# Reading an antibody interface with ribosomal protein bS20

The target is bS20, a protein of the small ribosomal subunit from Roseiflexus sp. Its site is a helical surface where many arginines and lysines lie among hydrophobic, polar and acidic residues.

Target sequence: MANTKSAEKRIRANARRALRNKMYRSRVKTAIKKAERAIFAGTPNAELVREAMSLLDRAAVKGIIHKNNAARRKSRLAKKFAKATAASPS

Starting antibody Fv: VH: QVQLVQSGAEVKKPGASVKVSCKGSGYPFMFYNMHWVRQAPGQRLEWIGEIDADNFKTKYNQKFKGRVTLTVDISASTAYMELSSLRSEDTAVYYCARGALINGVTFFDIWGQGTLVTVSS VL: DVVMTQSPLSLPVTPGEPASISCRSSQSLLNSNGHNKLNWYLQKPGQSPQLLIYGASNRFSGVPDRFSGSGSGTDFTLKISRVEAEDVGVYYCMQSIQTPLTFGQGTKVEIK

Structure prediction before any mutation:
């Protein structure tokens, strides 16, 4: 170990970042699942989709997920939502 | 139920400071930026600044340079705006607003009820 | 700062008639991914502002479809196809392309 104090500081900082990133990823995952469950249940919910889209974009801005990953997930969710609302009987 | 509830009206003298609180409920507080906007009587809405509830980074309108401080208490899900060296022209209703982001567009989807701050001698 | 200019500043209307509000910005609000960073809010008498339109043309949840937004770049329009009594208040456009975020002067819509 070249510098034990410096190595220990880096370990603690990495642990804090990892916990924060896990919290973001978990929240994003939950929001997407809620939106998708409503779609699959035949009751698509625009507010749940918007929440998921917003959390995806926030995670991307924070560098927790890559912009391209966020864009792909947003596109997939938007397509599912559009299909579900276009198929809704009037 | 997502809501923002602000502290009550304040009457202050010039030169004093005021600290307005904004408690968020019904949503994951640390995952959004909190914005502050004011409206003087008969005037347009004016953005004061924003704070990231995750990393506490702030952006301020240069107009308030050195006089405004934004903070958060994550455990209380509460944001604070402190404005110092008050002047009569600071008389306004002060709002907190939750900043949402979609496709790079920031918009305020939830607003507090407003806090009237009156500055008079 | 990006200057936001609304017209008209006062708009008296008869219920059932259309209304149109213009918002112009001193620079383009179009971001690199093709979305306009322009929002519309309504402040009803005695109330906090409420979001109507985000990204120039996207109606927020619960906003009646008589409201529509259009435009791109520097020139934007909010239209109300048939004004109702509940639509009275002050309408503001806001840009989020850069800080400070800035609002237009407001357009007061009232029943004549």
């Amino acid at each position: 170990m070249a510098n034990t104090k410096s190595a220990e500081k880096r370990i603690r900082a990495n642990a804090r970042r990892a916990l924060r990133n896990k919290m973001y990823r978990s929240r994003v995952k939950t929001a997407i699942k809620k939106a998708e469950r409503a779609i699959f249940a035949g009751t698509p919910n625009a507010e749940l989709v918007r929440e998921a889209m917003s959390l995806l974009d926030r995670a991307a801005v924070k560098g927790i997920i890559h912009k391209n990953n966020a864009a792909r997930r947003k596109s997939r969710l938007a397509k599912k939502f559009a299909k579900a609302t276009a198929a809704s009987p009037s | 139920q997502v809501q923002l509830v602000q502290s009550g009206a304040e009457v202050k003298k010039p030169g004093a400071s005021v600290k307005v609180s904004c408690k968020g409920s019904g949503y994951p507080f640390m995952f959004y930026n909190m914005h502050w906007v004011r409206q003087a009587p008969g005037q347009r809405l004016e953005w004061i600044g924003e704070i990231d509830a995750d990393n506490f980074k702030t952006k301020y309108n240069q107009k308030f340079k050195g006089r405004v401080t934004l903070t958060v208490d994550i455990s209380a899900s509460t944001a604070y705006m402190e404005l110092s060296s008050l002047r009569s022209e600071d008389t306004a209703v002060y709002y907190c607003a939750r900043g949402a982001l979609i496709n790079g567009v920031t918009f305020f989807d939830i607003w507090g009820q407003g806090t009237l701050v009156t500055v008079s001698s | 700062d990006v200057v936001m200019t609304q017209s008209p500043l006062s708009l008296p209307v008869t219920p059932g008639e259309p209304a149109s509000i213009s918002c112009r910005s001193s620079q383009s609000l179009l971001n690199s991914n093709g979305h306009n960073k322009l929002n519309w809010y309504l402040q009803k008498p005695g109330q906090s502002p409420q979001l109507l339109i985000y990204g120039a043309s996207n109606r927020f949840s619960g906003v009646p479809d008589r409201f529509s937004g259009s435009g791109s770049g520097t020139d934007f329009t909010l239209k109300i196809s048939r004004v109702e009594a509940e639509d009275v208040g002050v309408y503001y456009c806001m840009q989020s392309i850069q800080t400070p975020l800035t609002f237009g002067q407001g357009t007061k819509v009232e029943i004549k």

All structures and effects here come from computation, not from experiment. The prefixes H: and L: mark the antibody's heavy and light chains, and target residues have no prefix. Numbering is sequential along each chain. Each variant is made from, and compared with, the best design so far.

## 1. Leucine in place of H:Ile102

Problem: Describe the predicted binding consequence of leucine in place of H:Ile102.

Solution: None. In CDR-H3, isoleucine rests against Arg50, Met53 and Ser54, whereas leucine keeps only Met53. The narrower contact has no evident cost in this setting, and isoleucine stays.

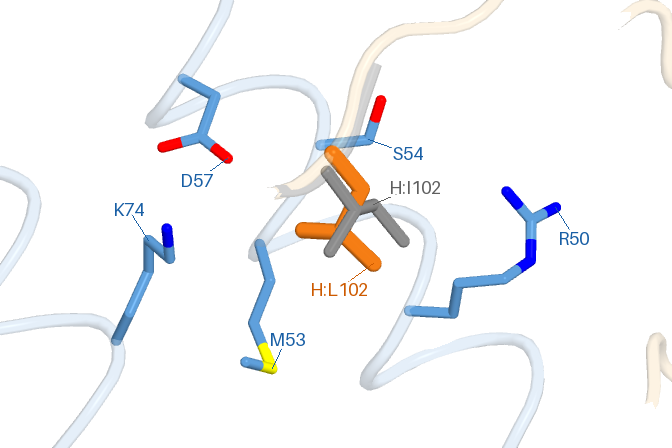
Leucine (new, orange) in place of H:Ile102 (old, gray), with target residues including Arg50, Met53 and Ser54 in blue. Here and below, any dashes link polar atoms that lie close in one sampled model; the text follows the consensus of the predictions, so the two can differ.

## 2. Phenylalanine in place of H:Met30

Problem: In what direction, if any, would phenylalanine in place of H:Met30 move predicted binding?

Solution: No direction; it stays put. This CDR-H1 methionine touches Met23, and the ring also reaches Arg20 and Tyr24. Elsewhere, L:Tyr54 meets Arg50 while H:Leu101 leaves Asp57. The exchange brings no net advantage, so methionine remains.

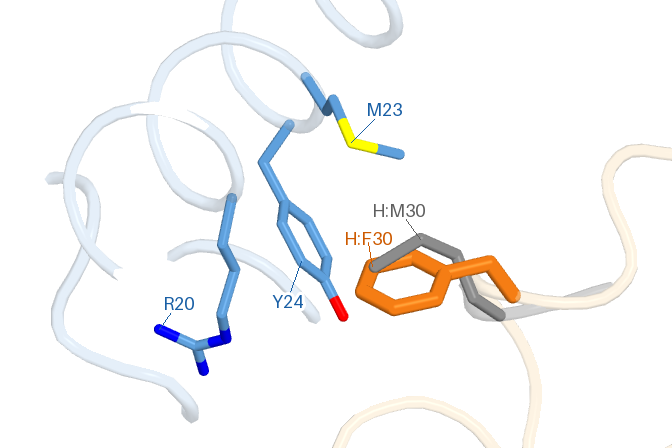
Phenylalanine in place of H:Met30, with Arg20, Met23 and Tyr24.

## 3. Glutamine in place of H:Pro28

Problem: Good or bad for predicted binding: glutamine in place of H:Pro28?

Solution: Good. Proline in CDR-H1 simply lies against Arg27, while glutamine hydrogen-bonds to it. H:Met30 also gains contact with Tyr24 and a backbone hydrogen bond to Arg58. The benefit may come from the amide, from freeing the loop of proline's constraint, or from both. Glutamine is carried forward.

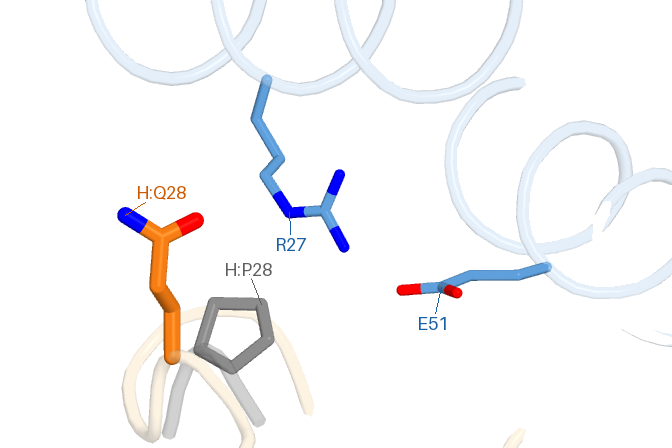
Glutamine in place of H:Pro28, with Arg27 and Glu51.

## 4. Alanine in place of L:Ser96

Problem: Sum up the computed effect on binding of alanine in place of L:Ser96.

Solution: None. Neither residue makes a lasting target contact from this CDR-L3 position, which probably explains the indifference. H:Leu101 loses contact with Asp57 without apparent penalty. Serine is retained.

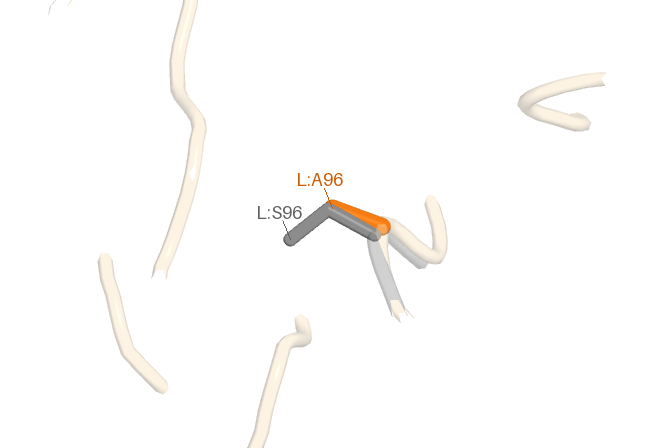
Alanine in place of L:Ser96, with no target residue near enough to show.

## 5. Glutamate in place of L:Ser61

Problem: Which way, if at all, would glutamate in place of L:Ser61 move modelled binding?

Solution: Slightly upward. This CDR-L2 position trades a hydrogen bond to Arg50 for contact with Ala46 and Glu47, bringing two negative charges close. Meanwhile, Arg50 gains a salt bridge with H:Asp109, though it also nears the positive H:Arg98. The new bridge may just outweigh the repulsions. Glutamate joins the best design so far.

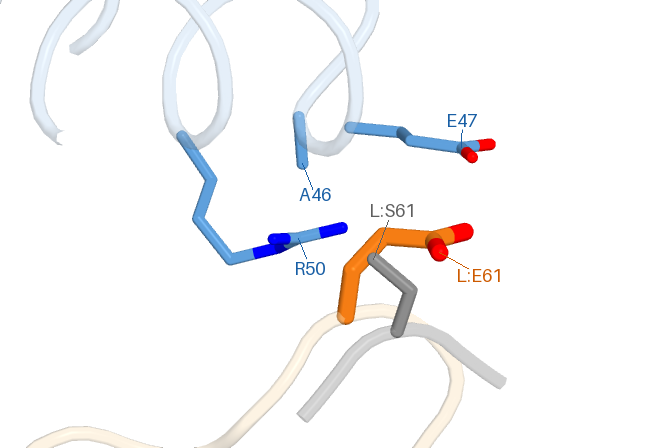
Glutamate in place of L:Ser61, with Ala46, Glu47 and Arg50.

## 6. Tryptophan in place of H:Asp54

Problem: Is tryptophan in place of H:Asp54 expected to be good or bad for binding?

Solution: Very bad. The CDR-H2 aspartate forms salt bridges with Arg20 and Lys62 and a hydrogen bond to Tyr24. The variant cannot be placed reliably on the target, so its contacts are unknown. Swapping a small anion for a bulky neutral ring plausibly removes an anchor. Aspartate stays.

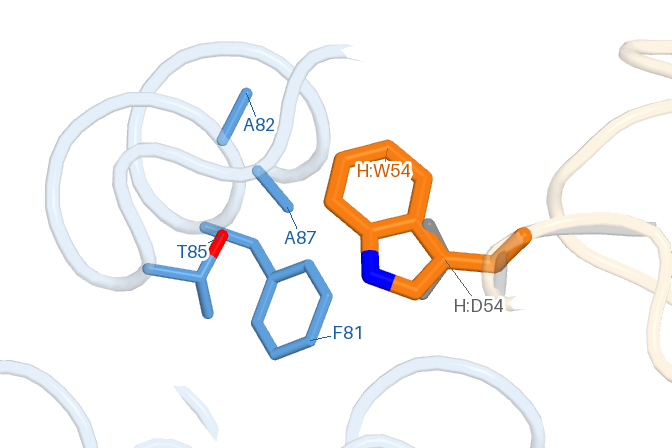
Tryptophan in place of H:Asp54, with the previous binder overlaid on the new pose and Phe81, Ala82, Thr85 and Ala87 shown.

## 7. Aspartate in place of H:Ala100 and leucine in place of H:Ile102

Problem: Briefly describe the predicted binding consequence of aspartate in place of H:Ala100 together with leucine in place of H:Ile102.

Solution: Slight improvement. In CDR-H3, alanine only grazes Ser54, whereas aspartate forms a salt bridge with Arg50. Leucine again keeps only Met53. H:Tyr32 settles against Arg58 and L:Tyr54 against Arg50, but both hydrogen bonds gained in variant 3 disappear, as does the contact of H:Phe31 with Leu55.

Leucine may leave room for aspartate to reach Arg50, although this variant cannot separate their contributions. Both are carried forward.

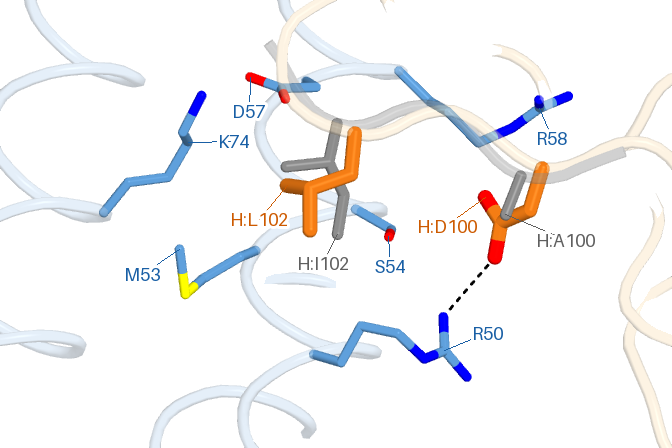
Aspartate in place of H:Ala100 and leucine in place of H:Ile102, with Arg50, Met53, Ser54 and Arg58.

## 8. Phenylalanine in place of H:Met30

Problem: In what direction, if any, would phenylalanine in place of H:Met30 now shift predicted binding?

Solution: It stays about level. Methionine here touches Arg20 and Tyr24; phenylalanine touches Met23 and Tyr24, with a backbone hydrogen bond to the latter. Further contacts appear, including a salt bridge from H:Asp100 to Arg58, so the contacts alone do not explain the flat result. Methionine is kept.

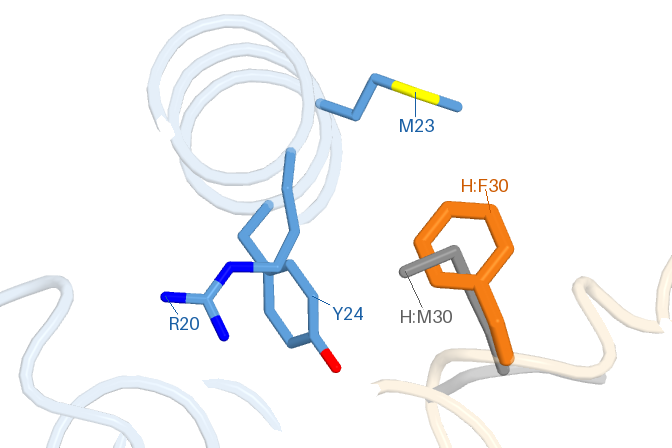
Phenylalanine in place of H:Met30, beside Arg20, Met23 and Tyr24.

## 9. Tryptophan in place of H:Asp54

Problem: Good or bad for computed binding in the present design: tryptophan in place of H:Asp54?

Solution: Bad. The ring spreads over Arg20, Asn21, Tyr24, Lys62 and Ile64, but cannot reproduce aspartate's salt bridges to Arg20 and Lys62. L:Phe60 also loses Arg50. Broader contact seems a poor substitute for complementary charge, and the variant is dropped.

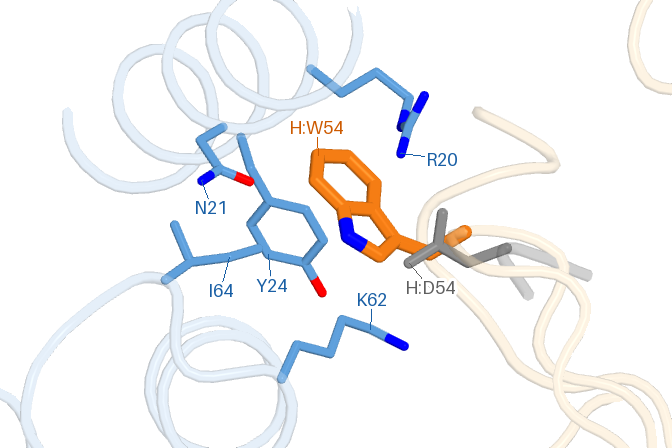
Tryptophan in place of H:Asp54, with Arg20, Asn21, Tyr24, Lys62 and Ile64.

## 10. Serine in place of L:Glu61

Problem: Give a verdict on the predicted binding consequence of serine in place of L:Glu61.

Solution: None. Glutamate by now touches Glu47 and forms a salt bridge with Arg50, while serine hydrogen-bonds to Glu47. H:Asp100 switches its salt bridge from Arg50 to Arg58. These new pairings may offset the lost ones, and glutamate's earlier edge appears to depend on context. Glutamate remains.

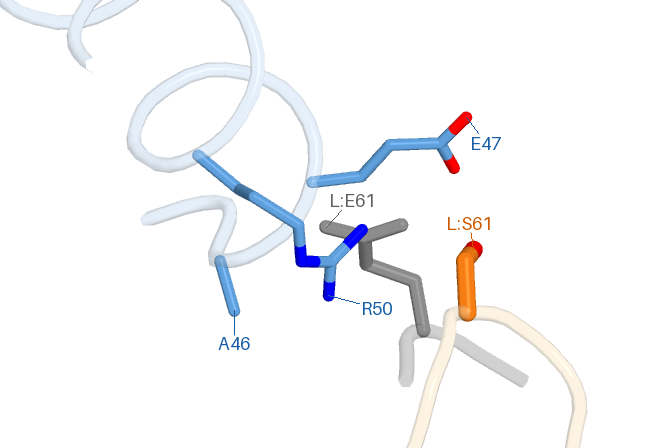
Serine in place of L:Glu61, with Ala46, Glu47 and Arg50.

## 11. Isoleucine in place of H:Leu102

Problem: Which way, if at all, would isoleucine in place of H:Leu102 move predicted binding?

Solution: Downward. Leucine lies against Met53, but isoleucine contacts Arg50 and Ser54. H:Asp100 trades its Arg50 salt bridge for a hydrogen bond to Ser54, and L:Glu61 no longer nestles against Arg50. Since the two isomers are interchangeable alongside H:Ala100, isoleucine probably interferes with the acidic residues since placed around Arg50. Leucine stays.

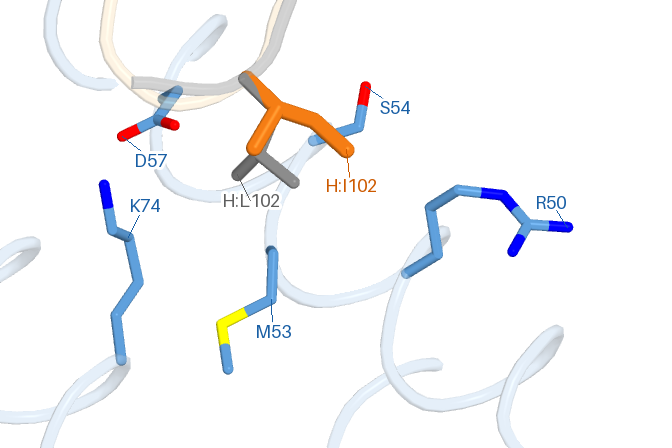
Isoleucine in place of H:Leu102, with Arg50, Met53 and Ser54.

## 12. Aspartate in place of L:Phe60

Problem: Good or bad for modelled binding: aspartate in place of L:Phe60?

Solution: Bad. The CDR-L2 ring lies against Arg50, which the shorter aspartate scarcely reaches. Among other shifts, H:Phe31 and H:Tyr32 lose contacts with Arg58, and H:Asp54 loses its bridge to Arg20. An opposite charge with little reach apparently cannot replace a broad surface for the arginine to rest on. Phenylalanine is retained.

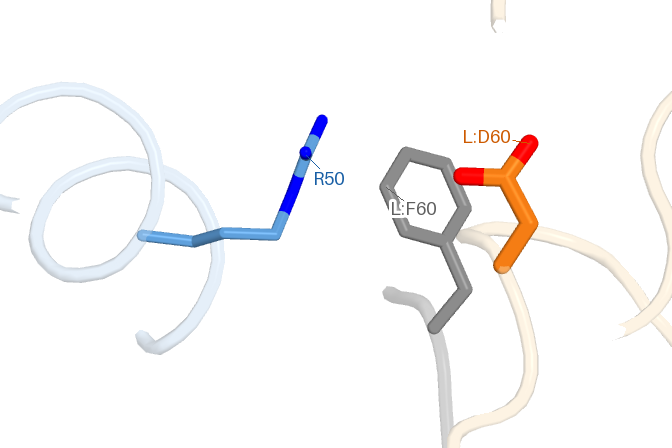
Aspartate in place of L:Phe60, with Arg50.

## 13. Phenylalanine in place of H:Asn33

Problem: Describe the expected binding consequence of phenylalanine in place of H:Asn33.

Solution: None. The CDR-H1 asparagine only brushes Arg58, while phenylalanine leans on Lys62. That lysine gains a backbone hydrogen bond with H:Met30 but loses its salt bridge with H:Asp54, so gains and losses may cancel. Asparagine stays.

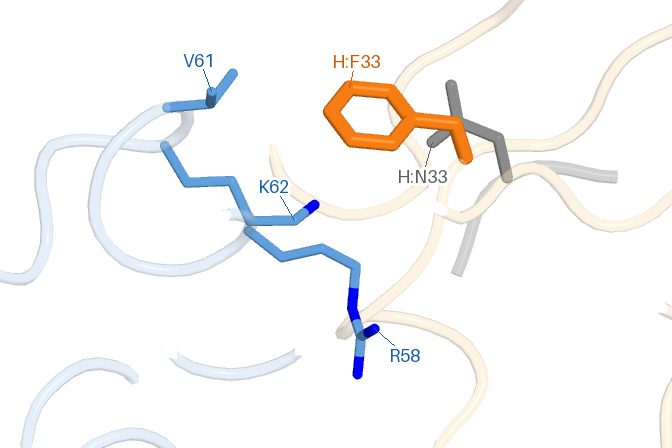
Phenylalanine in place of H:Asn33, with Arg58, Val61 and Lys62.

## 14. Phenylalanine in place of H:Met30 and serine in place of L:Glu61

Problem: In what direction, if any, would phenylalanine in place of H:Met30 plus serine in place of L:Glu61 move predicted binding?

Solution: No direction; it holds steady. Phenylalanine exchanges Arg20 for Met23 and adds a backbone hydrogen bond to Tyr24. Serine gives up the Arg50 salt bridge for a hydrogen bond to Glu47. Each substitution is neutral alone, and pairing them reveals no synergy. Neither is adopted.

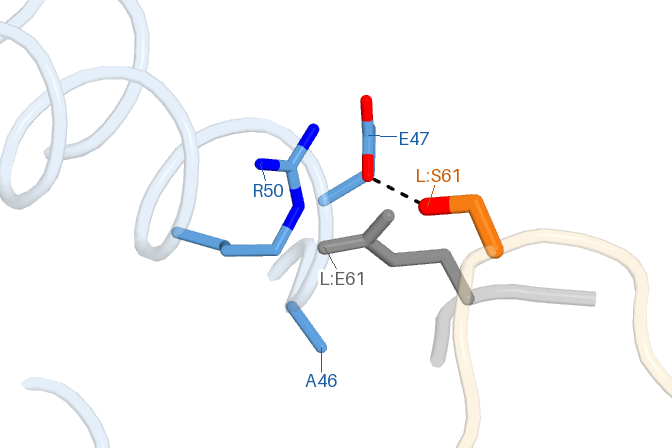
Serine in place of L:Glu61, beside Ala46, Glu47 and Arg50.

## The overall best design

The best design is variant 7, which carries H:Gln28, H:Asp100, H:Leu102 and L:Glu61. It is predicted to bind far better than the start, with a confidently modelled interface.

Final sequence: VH: QVQLVQSGAEVKKPGASVKVSCKGSGYQFMFYNMHWVRQAPGQRLEWIGEIDADNFKTKYNQKFKGRVTLTVDISASTAYMELSSLRSEDTAVYYCARGDLLNGVTFFDIWGQGTLVTVSS VL: DVVMTQSPLSLPVTPGEPASISCRSSQSLLNSNGHNKLNWYLQKPGQSPQLLIYGASNRFEGVPDRFSGSGSGTDFTLKISRVEAEDVGVYYCMQSIQTPLTFGQGTKVEIK

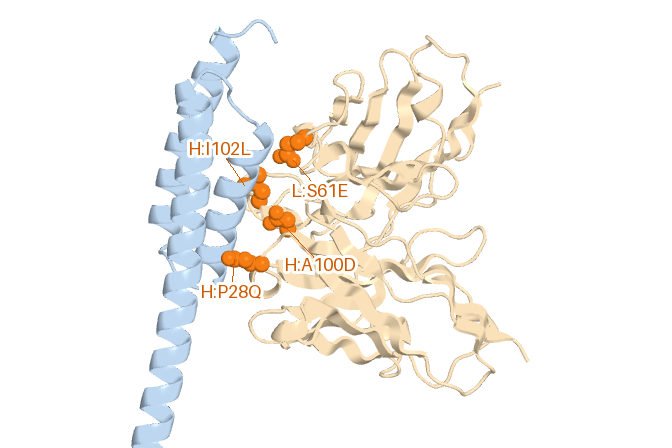
The final complex, with the target pale blue, the binder pale orange and side chains that differ from the start as orange spheres.

## What this target wants from a binder

The predictions favor acidic side chains within reach of the target's basic ones: H:Asp54 between Arg20 and Lys62, H:Asp52 at Lys62, and H:Asp100 at Arg50. Alongside H:Asp100, they prefer H:Leu102 resting on Met53. Arg50 also calls for aromatic surface, supplied by L:Phe60 and the framework residue L:Tyr54.

Several residues carry the modelled interface without being varied here. The ring of H:Phe31 covers Met23, Tyr24 and Arg27, and H:Tyr32 meets Arg58. H:Leu101 lies on Asp57 and Val61, and H:Asn103 hydrogen-bonds to Asp57 and Lys74.

H:Gln28 is favored over proline, although its Arg27 hydrogen bond is absent from the final model. H:Met30, H:Asn33, L:Glu61 and L:Ser96 tolerate the alternatives tried. The predictions argue against tryptophan in place of H:Asp54, aspartate in place of L:Phe60, and isoleucine in place of H:Leu102 once the acidic residues surround Arg50.